The target is a DUF1801 domain-containing protein from Microbacteriaceae.

Target sequence: MAKPVDVSGTLDELDHPLRADIDEVRALVMGINPDISEQWKWNAPTFSYGGDYLFTFHLRPTDYLHLVVHHPDAPSVASELLEGDYKDGRRMIFLRGHDDVQARRDELERVIRELVRRTRER

Starting minibinder: GPLTLEEFFARKERLMEEAERTGNVKDFYDDLLLSGPAEVYRRLEPRVDALAERQRARKRAAAR

The two are predicted to dock like this:
Amino acid sequence: MAKPVDVSGTLDELDHPLRADIDEVRALVMGINPDISEQWKWNAPTFSYGGDYLFTFHLRPTDYLHLVVHHPDAPSVASELLEGDYKDGRRMIFLRGHDDVQARRDELERVIRELVRRTRER
Amino acid sequence: GPLTLEEFFARKERLMEEAERTGNVKDFYDDLLLSGPAEVYRRLEPRVDALAERQRARKRAAAR
């Protein structure tokens, strides 16, 4: 009898040092489109749209935010935020502190909107 | 050299079995999240979800 995991409650228990920055990114992403969903999956907050995953936080690092972008079209999106040339199609976003989150907020939003658009137009 | 699809699958299965046996899921989730083709994710996803539920149940029981 499985229940959906409460993402905020699980983050409360985890007590991650960057919780305020995690919450800011979560709020940004959830504000982009009402059909974006959040769930606890792969031991972190995971965001989805239209049957595609957008990204999952990698919460093991405690002094920067690591977002694993595993959307199928991530390699096709041009952005300075999207790092890596992994053959498996993953891209990474690193946000290094509160000021970095603020400075890159608009570009992060643009990237997520682009991934949403690519799912929608499939 | 680069792993084949089958080699990624086998490694993730081995790590998943270790995680189930030991209760230590961190290395499995790192490997699952940070490497390997989407096809391997898709094939394992129902079993990963089941593992996650069993680990949460185990954690609840231990807290009691």

All structures and binding outcomes described here are computed predictions, not measurements.

Trial 1. What does Y41L, in the binder's third helix, do to the starting design?

Result: The modelled interface improves, and Y41L is kept. The tyrosine lay against target H70 and R90, whereas leucine rests on target W42. A compact hydrophobic side chain probably suits that tryptophan's broad ring.

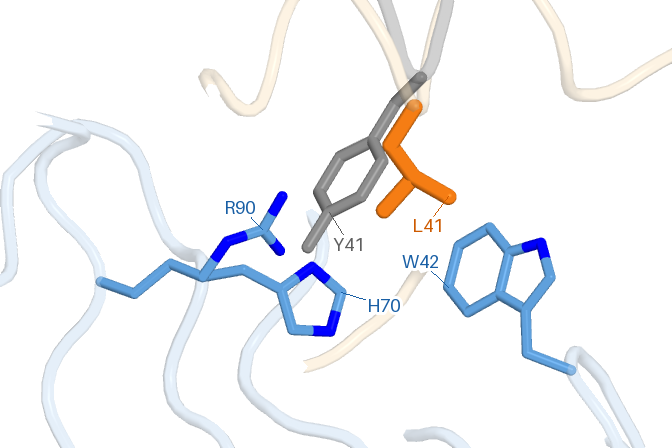
Y41L beside target W42, H70 and R90, with the old side chain gray, the new one orange and target residues blue. Here and below, any dashes link polar atoms that lie close in one sampled model; the description keeps to bonds found in a majority of the models.

Trial 2. How does G36A, in the loop before the third helix, compare with the best design so far?

Result: It is predicted to bind far worse and is dropped. Glycine made backbone hydrogen bonds with target D88 and R90. Alanine only grazes D88, and binder S35 also loses its bond to R90. The added methyl may restrict the loop's shape.

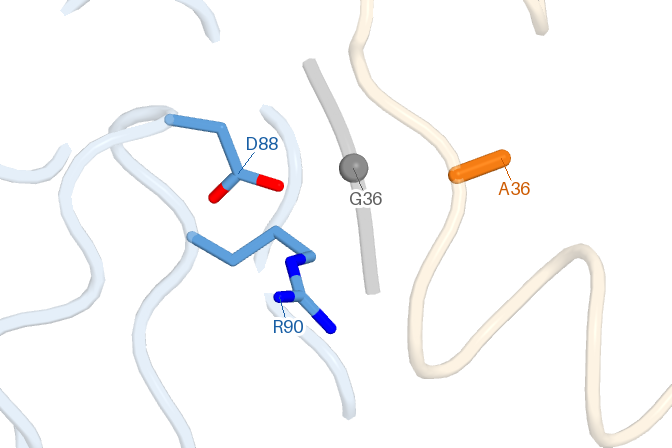
G36A with target D88 and R90.

Trial 3. What follows from Y29I/P37Y/A38K, spanning the second helix, loop and third helix?

Result: The variant underperforms in silico and is set aside. I29 still meets target W42 and N43, Y37 and K38 hydrogen-bond to target D88, and K38 also lies against target H70 and R90. However, binder D30 and G36 lose their bonds to target H58 and R90, respectively. New contacts do not guarantee a gain.

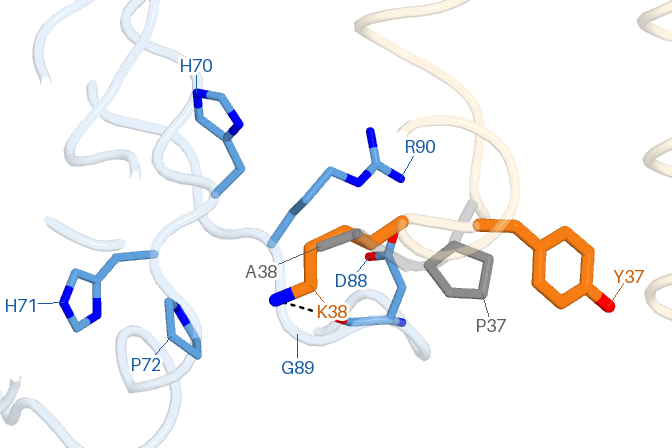
A38K and P37Y near target H70, D88 and R90.

Trial 4. How does F8Q/Y29L/L41Y, which restores the original tyrosine at 41, fare?

Result: The modelled interface deteriorates, so none is retained. Y41 touches target W42 and Y53 and hydrogen-bonds to target H70, but L29 loses target N43 and binder E45 leaves W42. Position 8 stays off the interface. This fits trial 1's preference for leucine without isolating it.

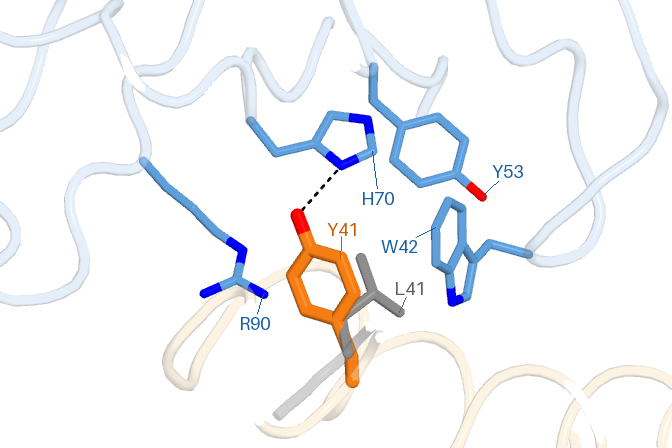
L41Y among target W42, Y53, H70 and R90.

Trial 5. What happens with L32E/D49E/R56H, in the second and third helices?

Result: Predicted binding is far worse, with no reliable placement on the target, and the set is discarded. L32 had rested on target W42, D49 paired with target K41, and R56 touched target V5. A carboxylate beside the tryptophan may be unfavorable, though any of the three could be responsible.

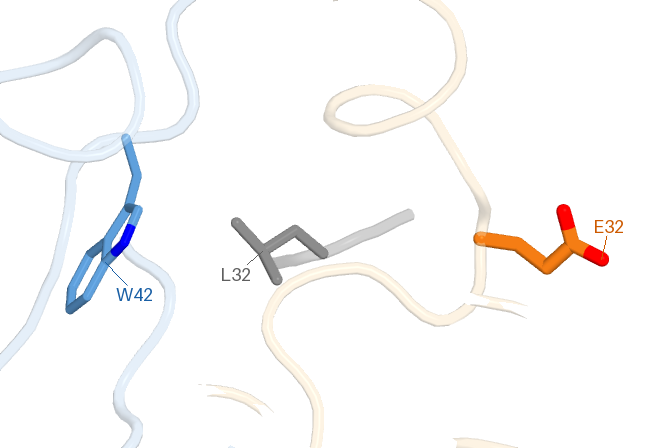
L32E by target W42, overlaid on the earlier design's pose.

Trial 6. Where does Y29H/L32S/L41F stand?

Result: It underperforms badly in silico, its position on the target is uncertain, and it is rejected. All three original residues touched target W42. Making two smaller and more polar while enlarging the third plausibly spoils the fit around that ring.

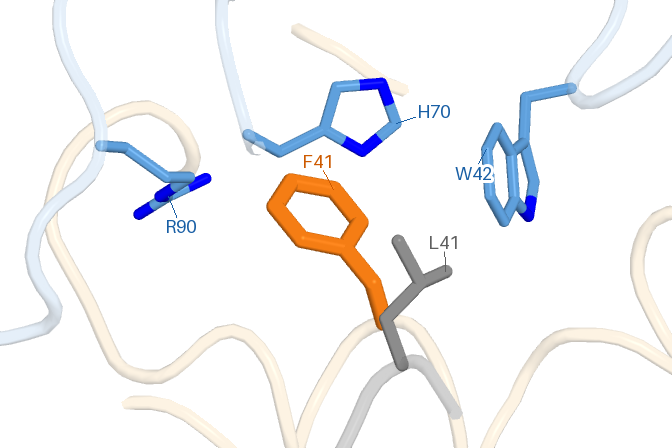
L41F with target W42, H70 and R90.

Trial 7. What is the effect of shortening a third-helix side chain with E45D?

Result: The modelled interface deteriorates sharply, leaving no trustworthy arrangement, so E45 stays. Glutamate formed a salt bridge with target K41 and a hydrogen bond with target Y53, while also touching target W42. Aspartate keeps the charge but is one carbon shorter, suggesting that reach matters.

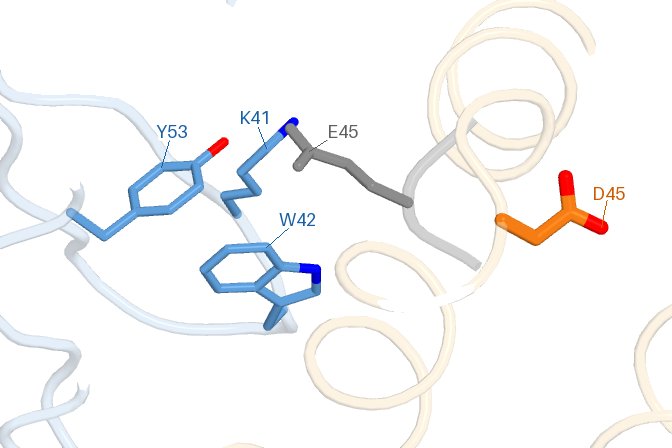
E45D near target K41, W42 and Y53, superimposed on the earlier pose.

Trial 8. How does A38I, at the start of the third helix, perform?

Result: It outperforms the best design so far in silico and is carried forward. Alanine hardly reached target H70 and D88, while isoleucine sits against target H70 and R90. Its branched hydrocarbon seems to cover surface that the original Y41 once touched.

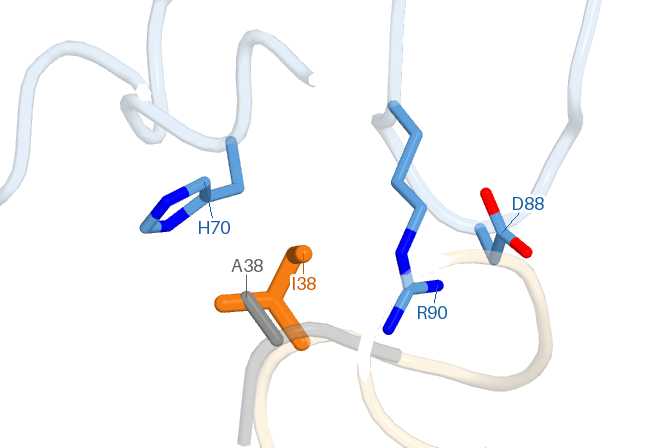
A38I with target H70, D88 and R90.

Trial 9. What comes of L5Y/V48T/L51F, in the first and third helices?

Result: The design is predicted to bind better, and all three are adopted. Binder positions 5 and 51 have no lasting target contact, T48 skims target W42 as valine did, and binder G36 loses its bond to target D88. The contacts do not explain the gain.

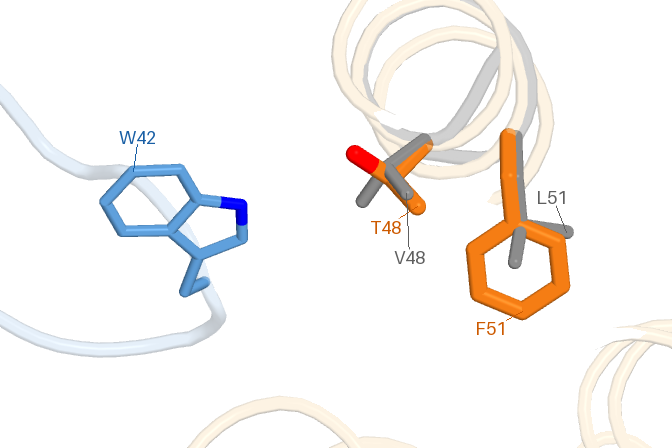
V48T and L51F, shown with target W42.

Trial 10. What does R42L do in the third helix?

Result: Predicted binding becomes much worse, without a dependable binding position, so arginine remains. It lay against target Y53. Leucine offers neither arginine's length nor its flat, charged tip, either of which may matter beside an aromatic ring.

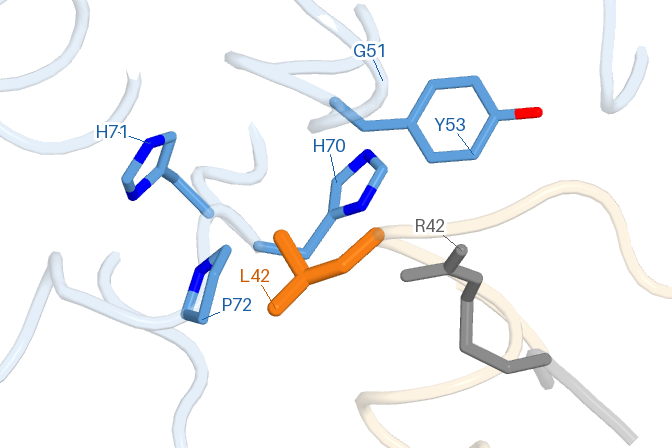
R42L near target G51, Y53 and H70, placed on the earlier pose.

Trial 11. What happens when Y29F removes a hydroxyl from the second helix?

Result: The variant underperforms in silico and is not kept. Phenylalanine still contacts target W42 and N43, but the backbone bonds to target R90 shift from binder L32, L33 and S35 to L34. That rearrangement may cost something here, despite added packing of binder D30 on target R60 and binder P37 on target D88.

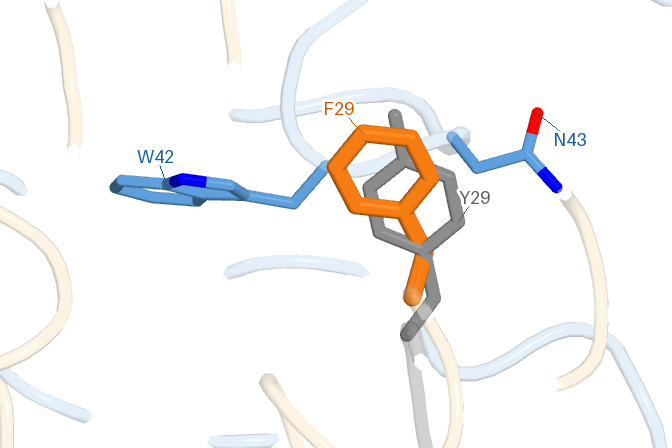
Y29F beside target W42 and N43.

Trial 12. How does D27Y/Y29F/R56A compare?

Result: The modelled interface deteriorates severely, no convincing complex emerges, and the set is dropped. Tyrosine cannot reproduce D27's salt bridge with target R60, and alanine lacks the length with which R56 reached target V5. These changes may explain the steeper decline than with Y29F alone.

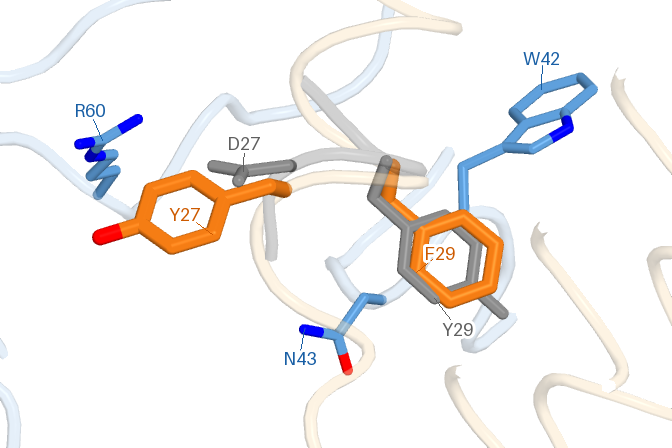
Y29F and D27Y with target W42, N43 and R60.

Trial 13. What about Y29L/L32R/R56H?

Result: It is predicted to bind much worse, with its placement unresolved, and is discarded. Position 29 loses its ring beside target W42, and position 56 shortens near target V5. L32's backbone had bonded to target R90, so an arginine there might meet repulsion. The individual effects cannot be separated.

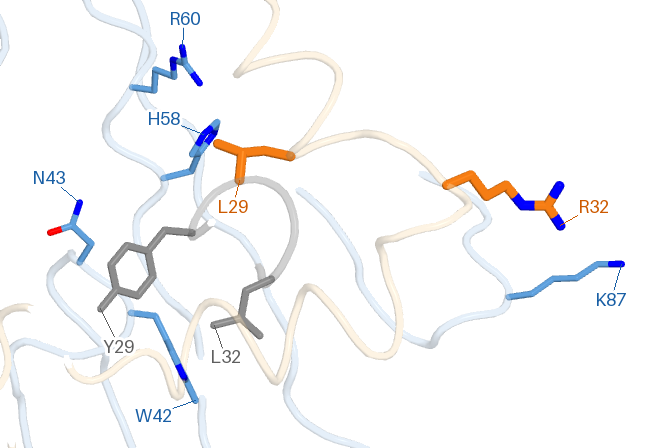
Y29L and L32R near target W42, N43, H58 and R60, laid over the earlier pose.

Trial 14. How does Y29M/L33V/P37A, in the second helix and loop, turn out?

Result: It underperforms heavily in silico, gives no credible docking position, and is rejected. L33 had nestled against target T56 and V68, which the shorter valine may not reach. Losing the aromatic ring at 29 or proline's rigidity at 37 could also contribute.

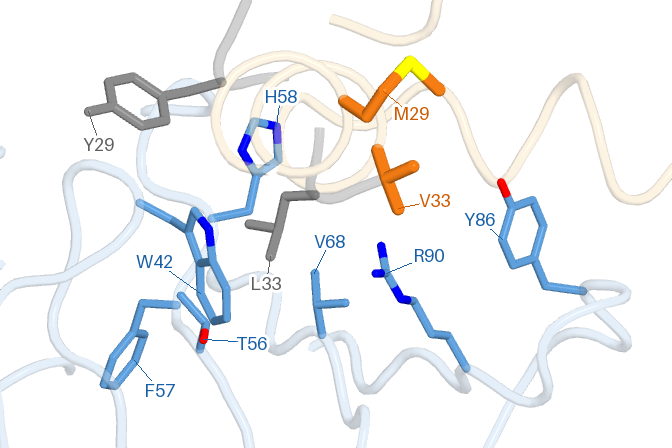
L33V and Y29M with target W42, T56, H58, V68 and R90.

Trial 15. What does G36A do now that A38I and L5Y/V48T/L51F are in place?

Result: The modelled interface deteriorates, though less than in trial 2, and glycine stays. A36 loses the backbone bond to target R90, whose other bonds shift to binder L34 as in trial 11. The penalty may be smaller because glycine's bond to target D88 was already gone.

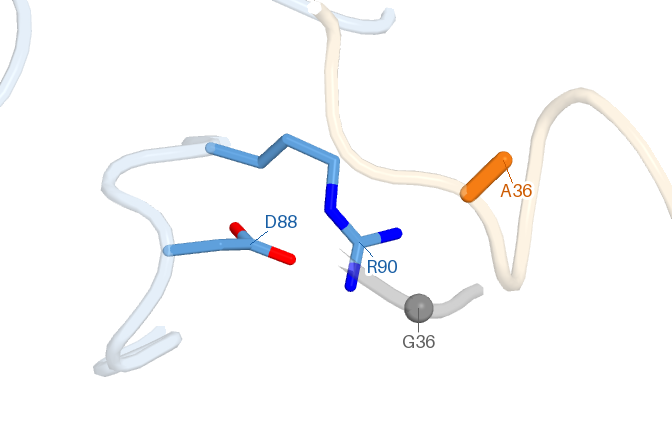
G36A next to target D88 and R90.

Trial 16. What follows from I38N in the third helix?

Result: The variant is predicted to bind far worse and cannot be placed with confidence, so I38 is retained. Asparagine is similar in size but puts a polar amide where isoleucine met target H70 and R90. Together with trial 8, this suggests that the site favors nonpolar bulk.

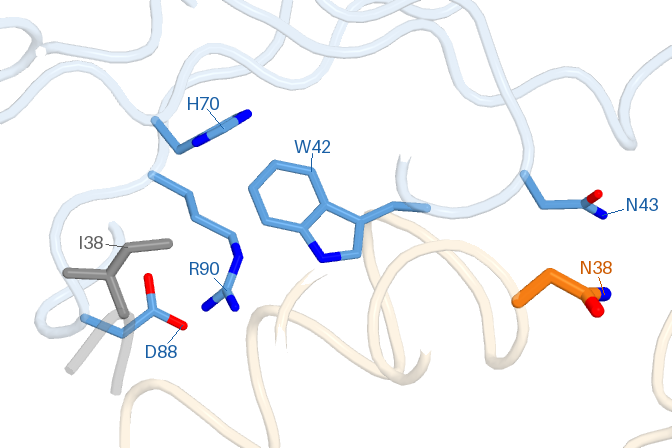
I38N near target H70, D88 and R90, mapped onto the earlier pose.

Trial 17. How does D30S/L41D/K59L, across the second and third helices, fare?

Result: The modelled interface deteriorates greatly, no reliable complex forms, and none is kept. The substitutions remove the charges that paired D30 with target R60 and K59 with target E13, and they replace the leucine on target W42 with an acid. Each is a plausible cause.

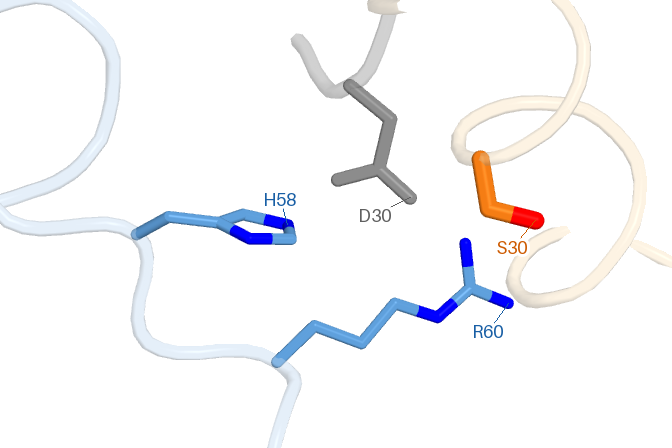
D30S with target H58 and R60, overlaid on the earlier pose.

Trial 18. What is the outcome of S35D/I38V/R56Y?

Result: It underperforms by a wide margin in silico, with its orientation uncertain, and is set aside. S35's backbone had bonded to target R90, and aspartate might disturb that geometry. Valine offers less bulk toward target H70, while tyrosine alters the contact with target V5. No single cause is established.

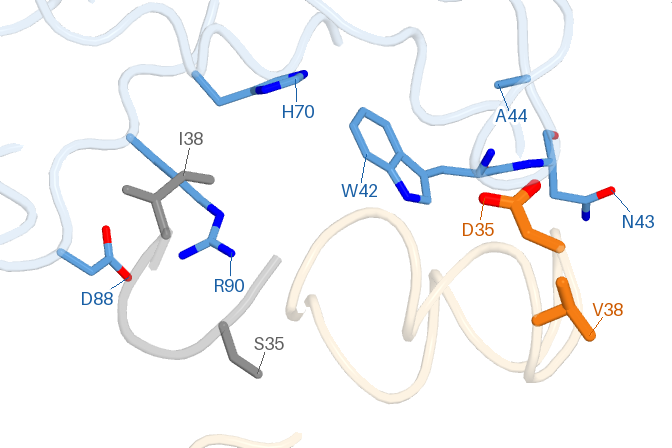
S35D and I38V near target H70, D88 and R90, superimposed on the earlier pose.

Trial 19. What happens with F9V/Y29F/G36A, in the first helix, second helix and loop?

Result: The design is predicted to bind better, and all three are kept. F29 stays on target W42 and N43, A36 only brushes target R90, and V9 has no lasting target contact. R90's backbone bonds again shift to binder L34, as when Y29F and G36A each underperformed alone, so the contacts do not explain the reversal. F9V might adjust the binder's own packing, but it was never tried alone.

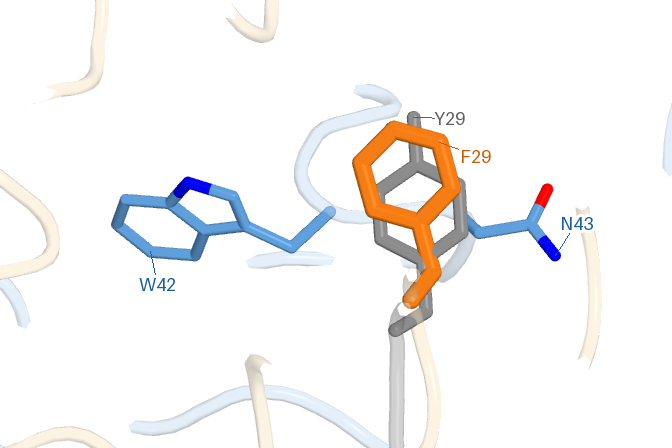
Y29F with target W42 and N43.

The best design overall carries L5Y/F9V/Y29F/G36A/A38I/Y41L/V48T/L51F. It is predicted to bind far better than the start, with a confidently modelled interface.

Final minibinder: GPLTYEEFVARKERLMEEAERTGNVKDFFDDLLLSAPIEVLRRLEPRTDAFAERQRARKRAAAR

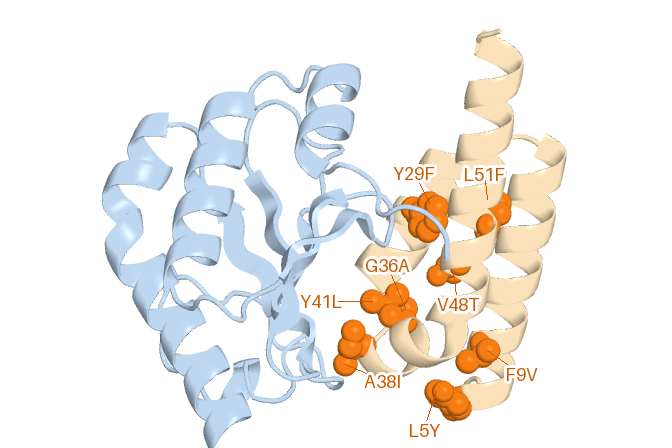
The whole final complex, with the target pale blue, the binder pale orange and side chains that differ from the start as orange spheres.

For this target, the predictions favor a hydrophobic center supplied by the binder's second and third helices. Binder L41 and an aromatic residue at 29 cover target W42, binder I38 meets target Y53 and H70, and binder L33 rests on target T56, H58 and V68. Binder L34 adds a backbone bond to target R90. Single substitutions most directly support leucine at 41 and isoleucine at 38.

Around that center, the models favor charged side chains of suitable length: binder E45 for target K41 and Y53, and binder R42 for Y53. The final model also pairs binder D27 and D30 with target R60, binder D49 with target K41, and binder K59 with target E13, though these were changed only in combinations.

The predictions argue against asparagine at 38, aspartate at 45 and leucine at 42, and more tentatively against polar replacements at 32 and 41. They also disfavor Y29F or G36A alone, as those substitutions help only in combination with each other and F9V.